# Editing a minibinder against 5-formyltetrahydrofolate cyclo-ligase

The target is 5-formyltetrahydrofolate cyclo-ligase from Alphaproteobacteria.

Target sequence: MTNQRASLRTELLARRQAFVAGLPNSVRNLAFRVLPSPILALMPPGSRVAVYRSMGSEAPTEALLEFLDERGFKLCLPRLGRTVAEDMEFADWKPGDILVPGQLRIPQPAPQAATVTPDIVLTPMVGFDRRLNRIGHGAGYYDRAFAKLPDALRIGMAWSCQQVDLLPVEPWDVPLHMVVTEQAIISGEAA

Starting binder: MTEKEKLEEEVKEAVEWYVKNIEKLRKKLEEEIKKGNEEKAEKALKELIKRVLFMLLNAVLPYL

A model of the two together, with the target as the first chain:
Amino acid sequence: MTNQRASLRTELLARRQAFVAGLPNSVRNLAFRVLPSPILALMPPGSRVAVYRSMGSEAPTEALLEFLDERGFKLCLPRLGRTVAEDMEFADWKPGDILVPGQLRIPQPAPQAATVTPDIVLTPMVGFDRRLNRIGHGAGYYDRAFAKLPDALRIGMAWSCQQVDLLPVEPWDVPLHMVVTEQAIISGEAA
Amino acid sequence: MTEKEKLEEEVKEAVEWYVKNIEKLRKKLEEEIKKGNEEKAEKALKELIKRVLFMLLNAVLPYL
Repeated sequence: MTNQRASLRTELLARRQAFVAGLPNSVRNLAFRVLPSPILALMPPGSRVAVYRSMGSEAPTEALLEFLDERGFKLCLPRLGRTVAEDMEFADWKPGDILVPGQLRIPQPAPQAATVTPDIVLTPMVGFDRRLNRIGHGAGYYDRAFAKLPDALRIGMAWSCQQVDLLPVEPWDVPLHMVVTEQAIISGEAA
Repeated sequence: MTEKEKLEEEVKEAVEWYVKNIEKLRKKLEEEIKKGNEEKAEKALKELIKRVLFMLLNAVLPYL
């Protein structure tokens, strides 16, 4: 189980990198700048929206953060503790606020930024399957966060190439409600 | 070239890329119709419509 997931992560990361490298610049520049209208319809005005700051070949969020702020959503970003054992929290943040070095040198909100509860979580991933299970980098941060957020809308952000047929799943894995790719909104198939 | 004109050119180029991907779905629809497989043809048509609408709503209209 664990070795199967690690091998799959490596393959899917390489696939994502190759896909993004092969995109026309226009598609790379314009994808994910907005959320599709059917997604926005599920987001009441003033909702608290958790976003991530994209890295590498992840579905990009730089323009999306500005788009959501301009539309009046309250944003928050992940903030990691000092160890992998500590749970991820979501901290209040908006464009222009300070980011500090976090675990693995990933920028995150300052310690004094308020911890908040998101209504909607825009979720990064390495891969997802037909039933909207996801595979991440392996630390389980989002699965543990979702367990504490049963009422939050869980939206995956991914390139279309990141979809696989079926993922190996664990009892504690929490599936997404939907995934947005550069080409489609994916609602999943019944098990 | 102005920022607006650059954006319009980028949108045109991106649309060409999406249309090539949509063409694959159109060919799938044609295949299922020729086979007489009504259930698969309906599924392919729904997917084609969804993809065209996605392109318009996310790749075109926000930038017009």

All structures and changes in binding described here are computed predictions, and none has been checked by measurement.

## 1. What does R51K do in the binder's second helix?

Prediction: The variant is expected to bind more weakly, so the starting design remains the template, the best design so far and the basis for the next edit. Binder R51 rests against target Q183 and forms a hydrogen bond with it. Lysine keeps the positive charge but is shorter and lacks arginine's flat guanidinium group. The variant cannot be placed reliably on the target, so the structural cause is uncertain.

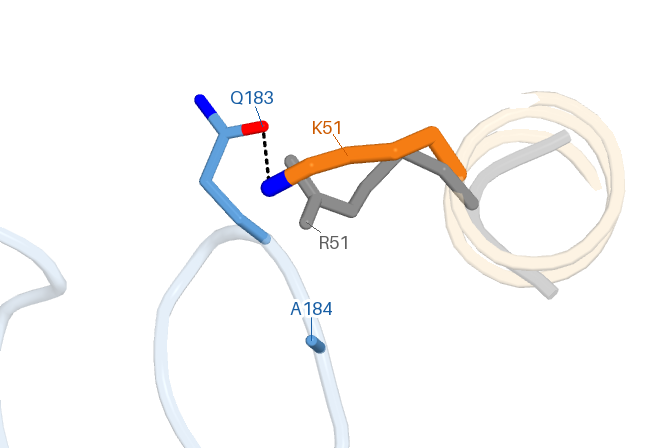
R51K is shown with target Q183 and A184, with the old side chain gray, the new one orange and target residues blue. Only one of the repeated predictions is pictured each time, with dashes for its possible hydrogen bonds; the text counts only contacts that most of the models share.

## 2. How does N58T, further along that helix, fare?

Prediction: The calculation favors N58T, and it enters the template. Binder N58 touches target P36, whereas threonine reaches both V34 and P36. Its methyl group plausibly suits this nonpolar patch better than asparagine's amide. Elsewhere, binder F54 gains contact with target V180 and binder L57 with target P36 and P38, while binder Y63 stops packing against target R33.

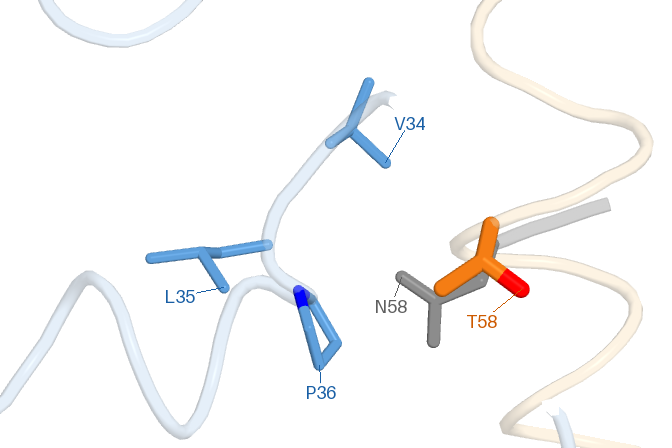
N58T is shown beside target V34, L35 and P36.

## 3. What follows from Y63Q in the binder's C-terminal loop?

Prediction: This edit is computed to be damaging, and Y63 stays. In the template, the tyrosine forms a hydrogen bond with target R33; glutamine lies against target L30 instead. Binder L57 also loses target P36 and P38, although binder W17 gains target F19. The lost contacts appear to outweigh the new ones.

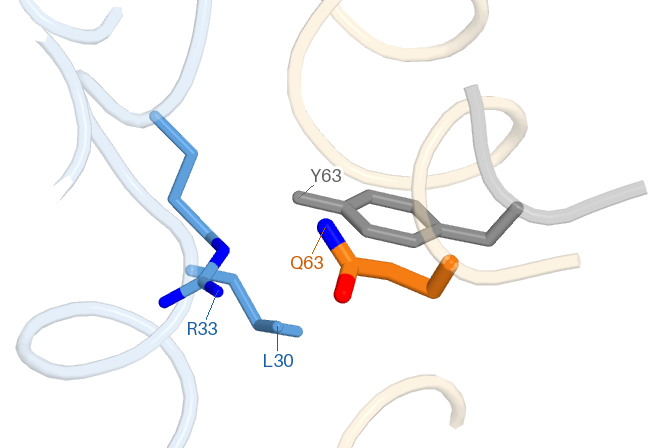
Y63Q appears with target L30 and R33.

## 4. Does I49V in the second helix change anything?

Prediction: I49V is predicted to be tolerated, with no clear gain, so the template keeps I49. Neither side chain makes lasting contact with the target, which probably explains why trimming away a carbon matters so little.

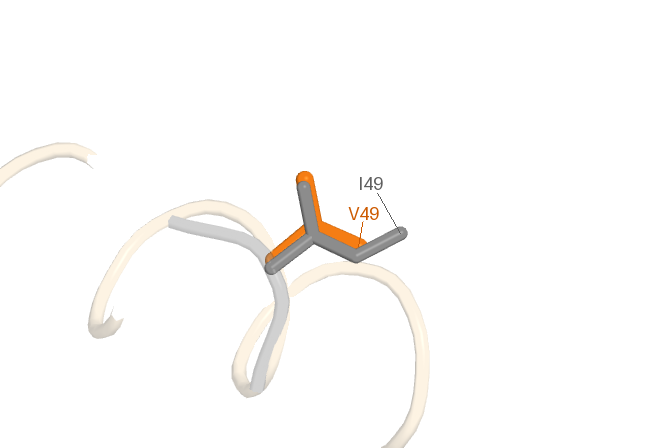
I49V is shown with no target residue near enough to draw.

## 5. What is the effect of R51T?

Prediction: The variant is expected to bind far more weakly and is set aside. The template's arginine touches target Q183 and hydrogen-bonds to it, but the threonine variant yields no dependable model of the complex for comparison. Threonine branches close to the backbone and generally suits helices poorly, so it may unsettle the second helix, though that is only an inference.

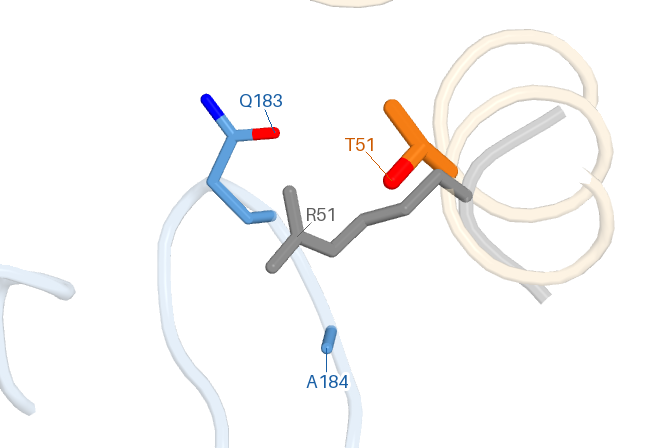
R51T is drawn beside target Q183 and A184.

## 6. What happens when L57D puts an acid on the second helix?

Prediction: Tighter binding is predicted, and L57D is carried forward. Binder L57 lies against target P36 and P38. Aspartate keeps the P36 contact, trades P38 for S37, and hydrogen-bonds to both the backbone and the side chain of that serine. The short carboxylate seems to suit the hydrogen-bond donors between the prolines, which leucine cannot use. Binder N21 also gains contact with target Q183, and binder R51 with target A184.

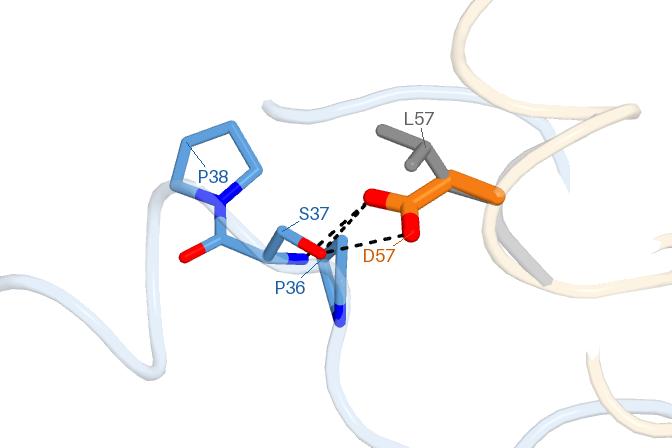
L57D is shown with target P36, S37 and P38.

## 7. How does F54I, in the same helix, compare with the template?

Prediction: F54I is disfavored by the calculation, so F54 remains. The phenylalanine spans target P36, V180, E182, Q183, A184 and I185, while isoleucine no longer reaches V180 or E182. Binder R51 loses its packing against target Q183 and A184, and binder A14 loses target V27. New contacts from binder L53 to target P38 and binder T58 to target L30 do not make up the difference. A broad ring probably covers this surface better than a smaller branched chain.

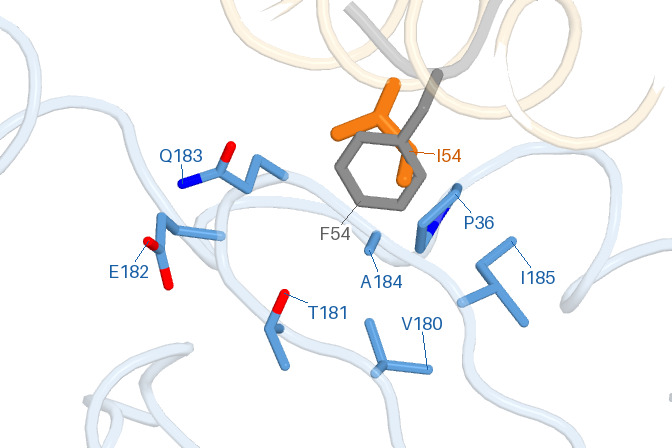
F54I appears among target P36 and V180 through I185.

## 8. What does reversing a charge with R51E do?

Prediction: The variant is modelled as binding more weakly and is not kept. Binder R51 hydrogen-bonds to target Q183 and lies against Q183 and A184, whereas glutamate only grazes Q183. Binder A14 also loses its packing with target S26 and V27, and binder N21 with target Q183. These losses suggest that the edit disturbs how the first helix sits as well.

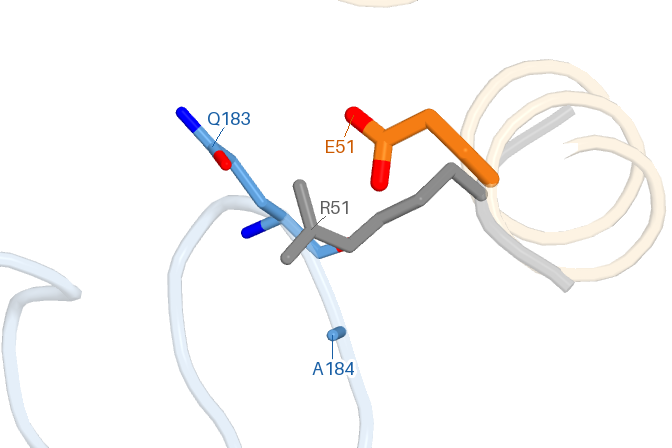
R51E is shown next to target Q183 and A184.

## 9. What comes of E13H in the binder's first helix?

Prediction: Computed binding is about the same, and the template retains E13. Glutamate and histidine each only brush target S26. The position seems too peripheral for the exchange of an acid for an imidazole ring to matter.

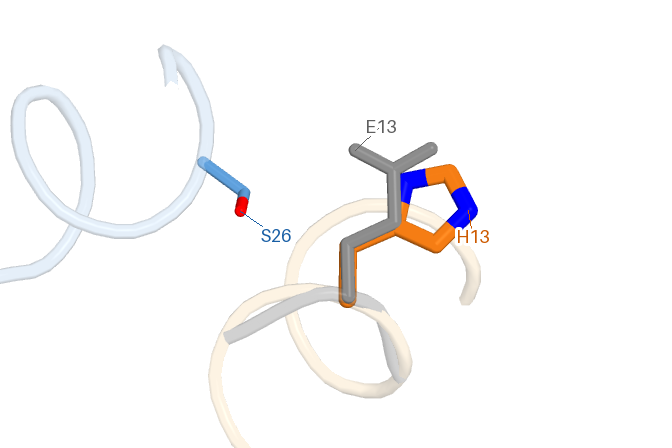
E13H is drawn with target S26.

## 10. How does the binder respond to R51A?

Prediction: R51A is predicted to be tolerated, leaving binding about level, and the template is unchanged. Alanine gives up arginine's hydrogen bond to target Q183 and has no persistent target contact. Binder A14, N21 and F54 also lose target V27, Q183 and V180, respectively.

The arginine's hydrogen bond therefore looks dispensable in this template, and its loss alone cannot explain the results for lysine, threonine and glutamate. Small, helix-friendly alanine may avoid penalties that those residues bring, but the contacts do not settle this.

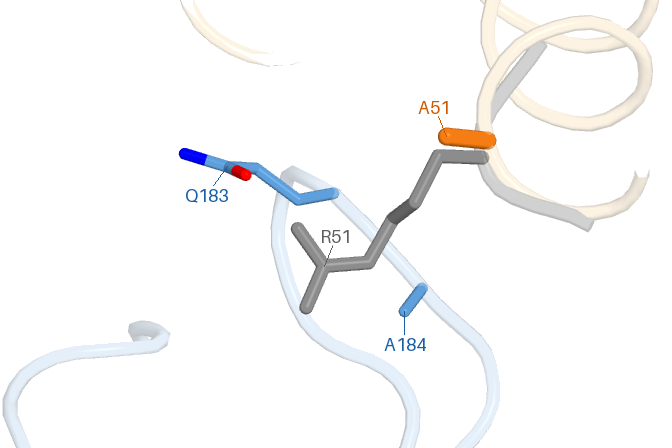
R51A appears beside target Q183 and A184.

## 11. What do E10L and A59I, one on each helix, do together?

Prediction: The pair is predicted to bind far more tightly, and both edits join the template. Binder E10 touches target S26 and L30 and hydrogen-bonds to target N29; leucine keeps only the S26 contact. On the second helix, A59 has no lasting target contact, whereas isoleucine reaches target L30. Binder A14 loses target V27, binder N21 loses target Q183, and binder Y63 loses its hydrogen bond to target R33.

Giving target L30 a hydrocarbon neighbor in place of a charged one may outweigh these losses. Neither edit is tried alone, however, so the gain cannot be assigned to either.

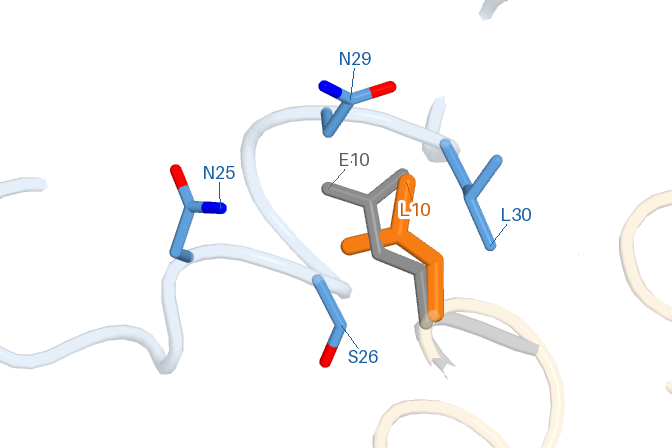
E10L is shown with target N25, S26, N29 and L30.

## 12. What does an aromatic ring do in L53F?

Prediction: The calculation finds little difference, so L53 stays. This second-helix leucine has no stable contact with the target, while phenylalanine reaches target P38. Aromatic rings often pair well with proline, but here the added contact brings no clear predicted benefit.

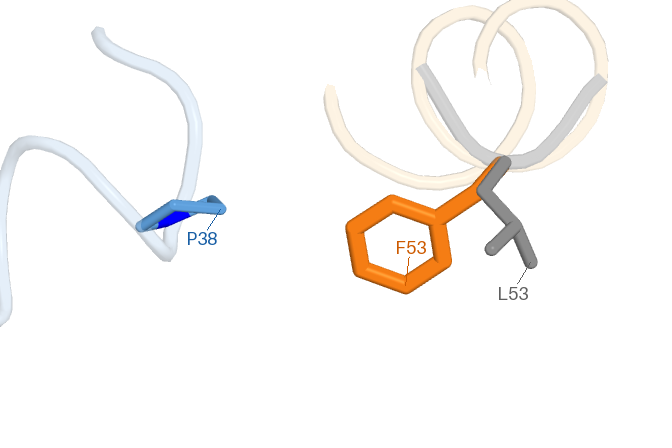
L53F is drawn next to target P38.

## 13. How does M55Y in the second helix turn out?

Prediction: M55Y is predicted to be damaging and is dropped. Binder M55 makes no sustained target contact, whereas tyrosine touches target Q183 and hydrogen-bonds to it. Binder R51 gains a hydrogen bond to the Q183 backbone too, but binder Y18 loses its packing against target E182. The bulky ring may disturb the fit around Y18, and new hydrogen bonds need not repay the cost of removing polar groups from water.

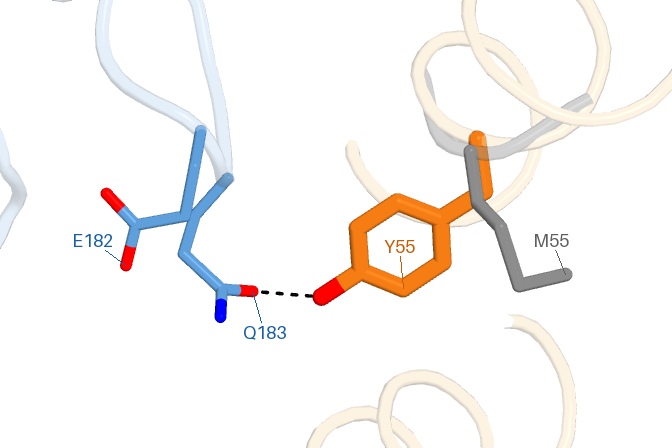
M55Y appears with target E182 and Q183.

## 14. Does A41V, early in the second helix, matter?

Prediction: Binding is expected to stay much the same, and A41 is retained. Neither alanine nor valine holds a contact with the target. Binder R51 loses its hydrogen bond to target Q183 and binder F54 loses target V180, which suggests, as R51A does, that neither contact is essential.

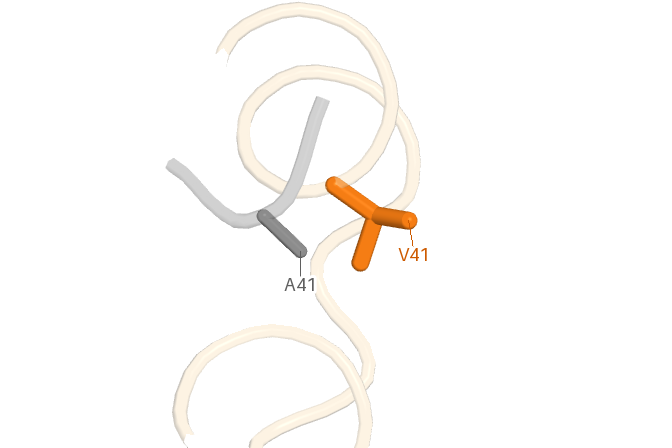
A41V is shown without target residues, as none lies close enough.

## 15. What is the result of L7I in the first helix?

Prediction: The edit is computed to be neutral and is not adopted. Binder L7 makes only glancing contact with target L30, and isoleucine is similarly marginal at target R33. Exchanging these isomers at the rim of the interface apparently changes little.

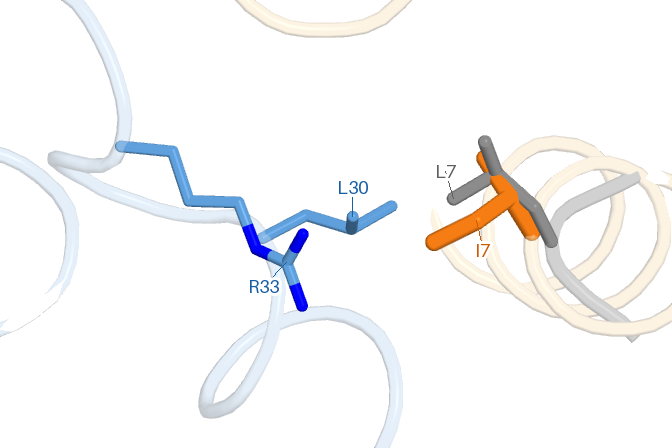
L7I is drawn with target L30 and R33.

## Which design comes out best?

The best design is variant 11, which carries E10L, L57D, N58T and A59I. It is predicted to bind far more tightly than the starting design, and its interface is modelled with confidence.

Final binder: MTEKEKLEELVKEAVEWYVKNIEKLRKKLEEEIKKGNEEKAEKALKELIKRVLFMLDTIVLPYL

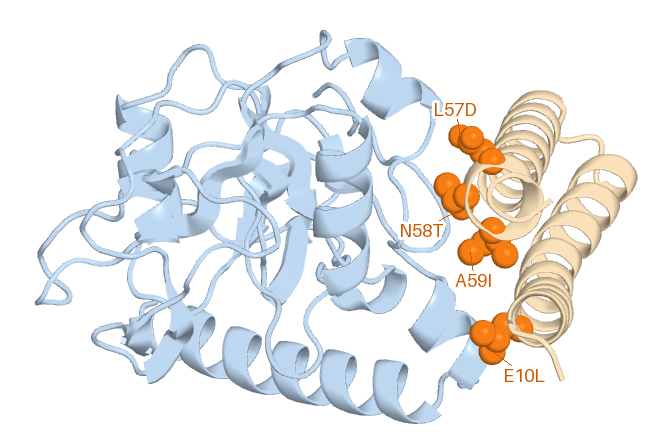
The final complex is shown with the target pale blue, the binder pale orange and the side chains that differ from the start as orange spheres.

## What does this target want from a binder?

The predictions favor a broad aromatic side chain at binder position 54, covering target P36 and the stretch around Q183. Nearby, they favor aspartate at 57 for hydrogen bonds to target S37, and threonine at 58 against target V34 and P36. Hydrophobic residues at binder positions 10 and 59, facing target S26 and L30, are strongly favored as a pair. Tyrosine is preferred to glutamine at binder position 63.

On the first helix, binder A14 makes a backbone hydrogen bond to target S26, binder W17 lies against target F19, L23, P24, V27 and E182, and binder Y18 hydrogen-bonds to the target's E182 backbone. These residues carry much of the modelled interface, although no variant tests them.

The calculations argue against lysine, glutamate and especially threonine at binder position 51, where arginine or alanine serves, and against isoleucine at 54 and tyrosine at 55. The edits tried at binder positions 7, 13, 41, 49 and 53 make little predicted difference, so the predictions favor attention to the side chains facing target S26 through P38 and V180 through I185.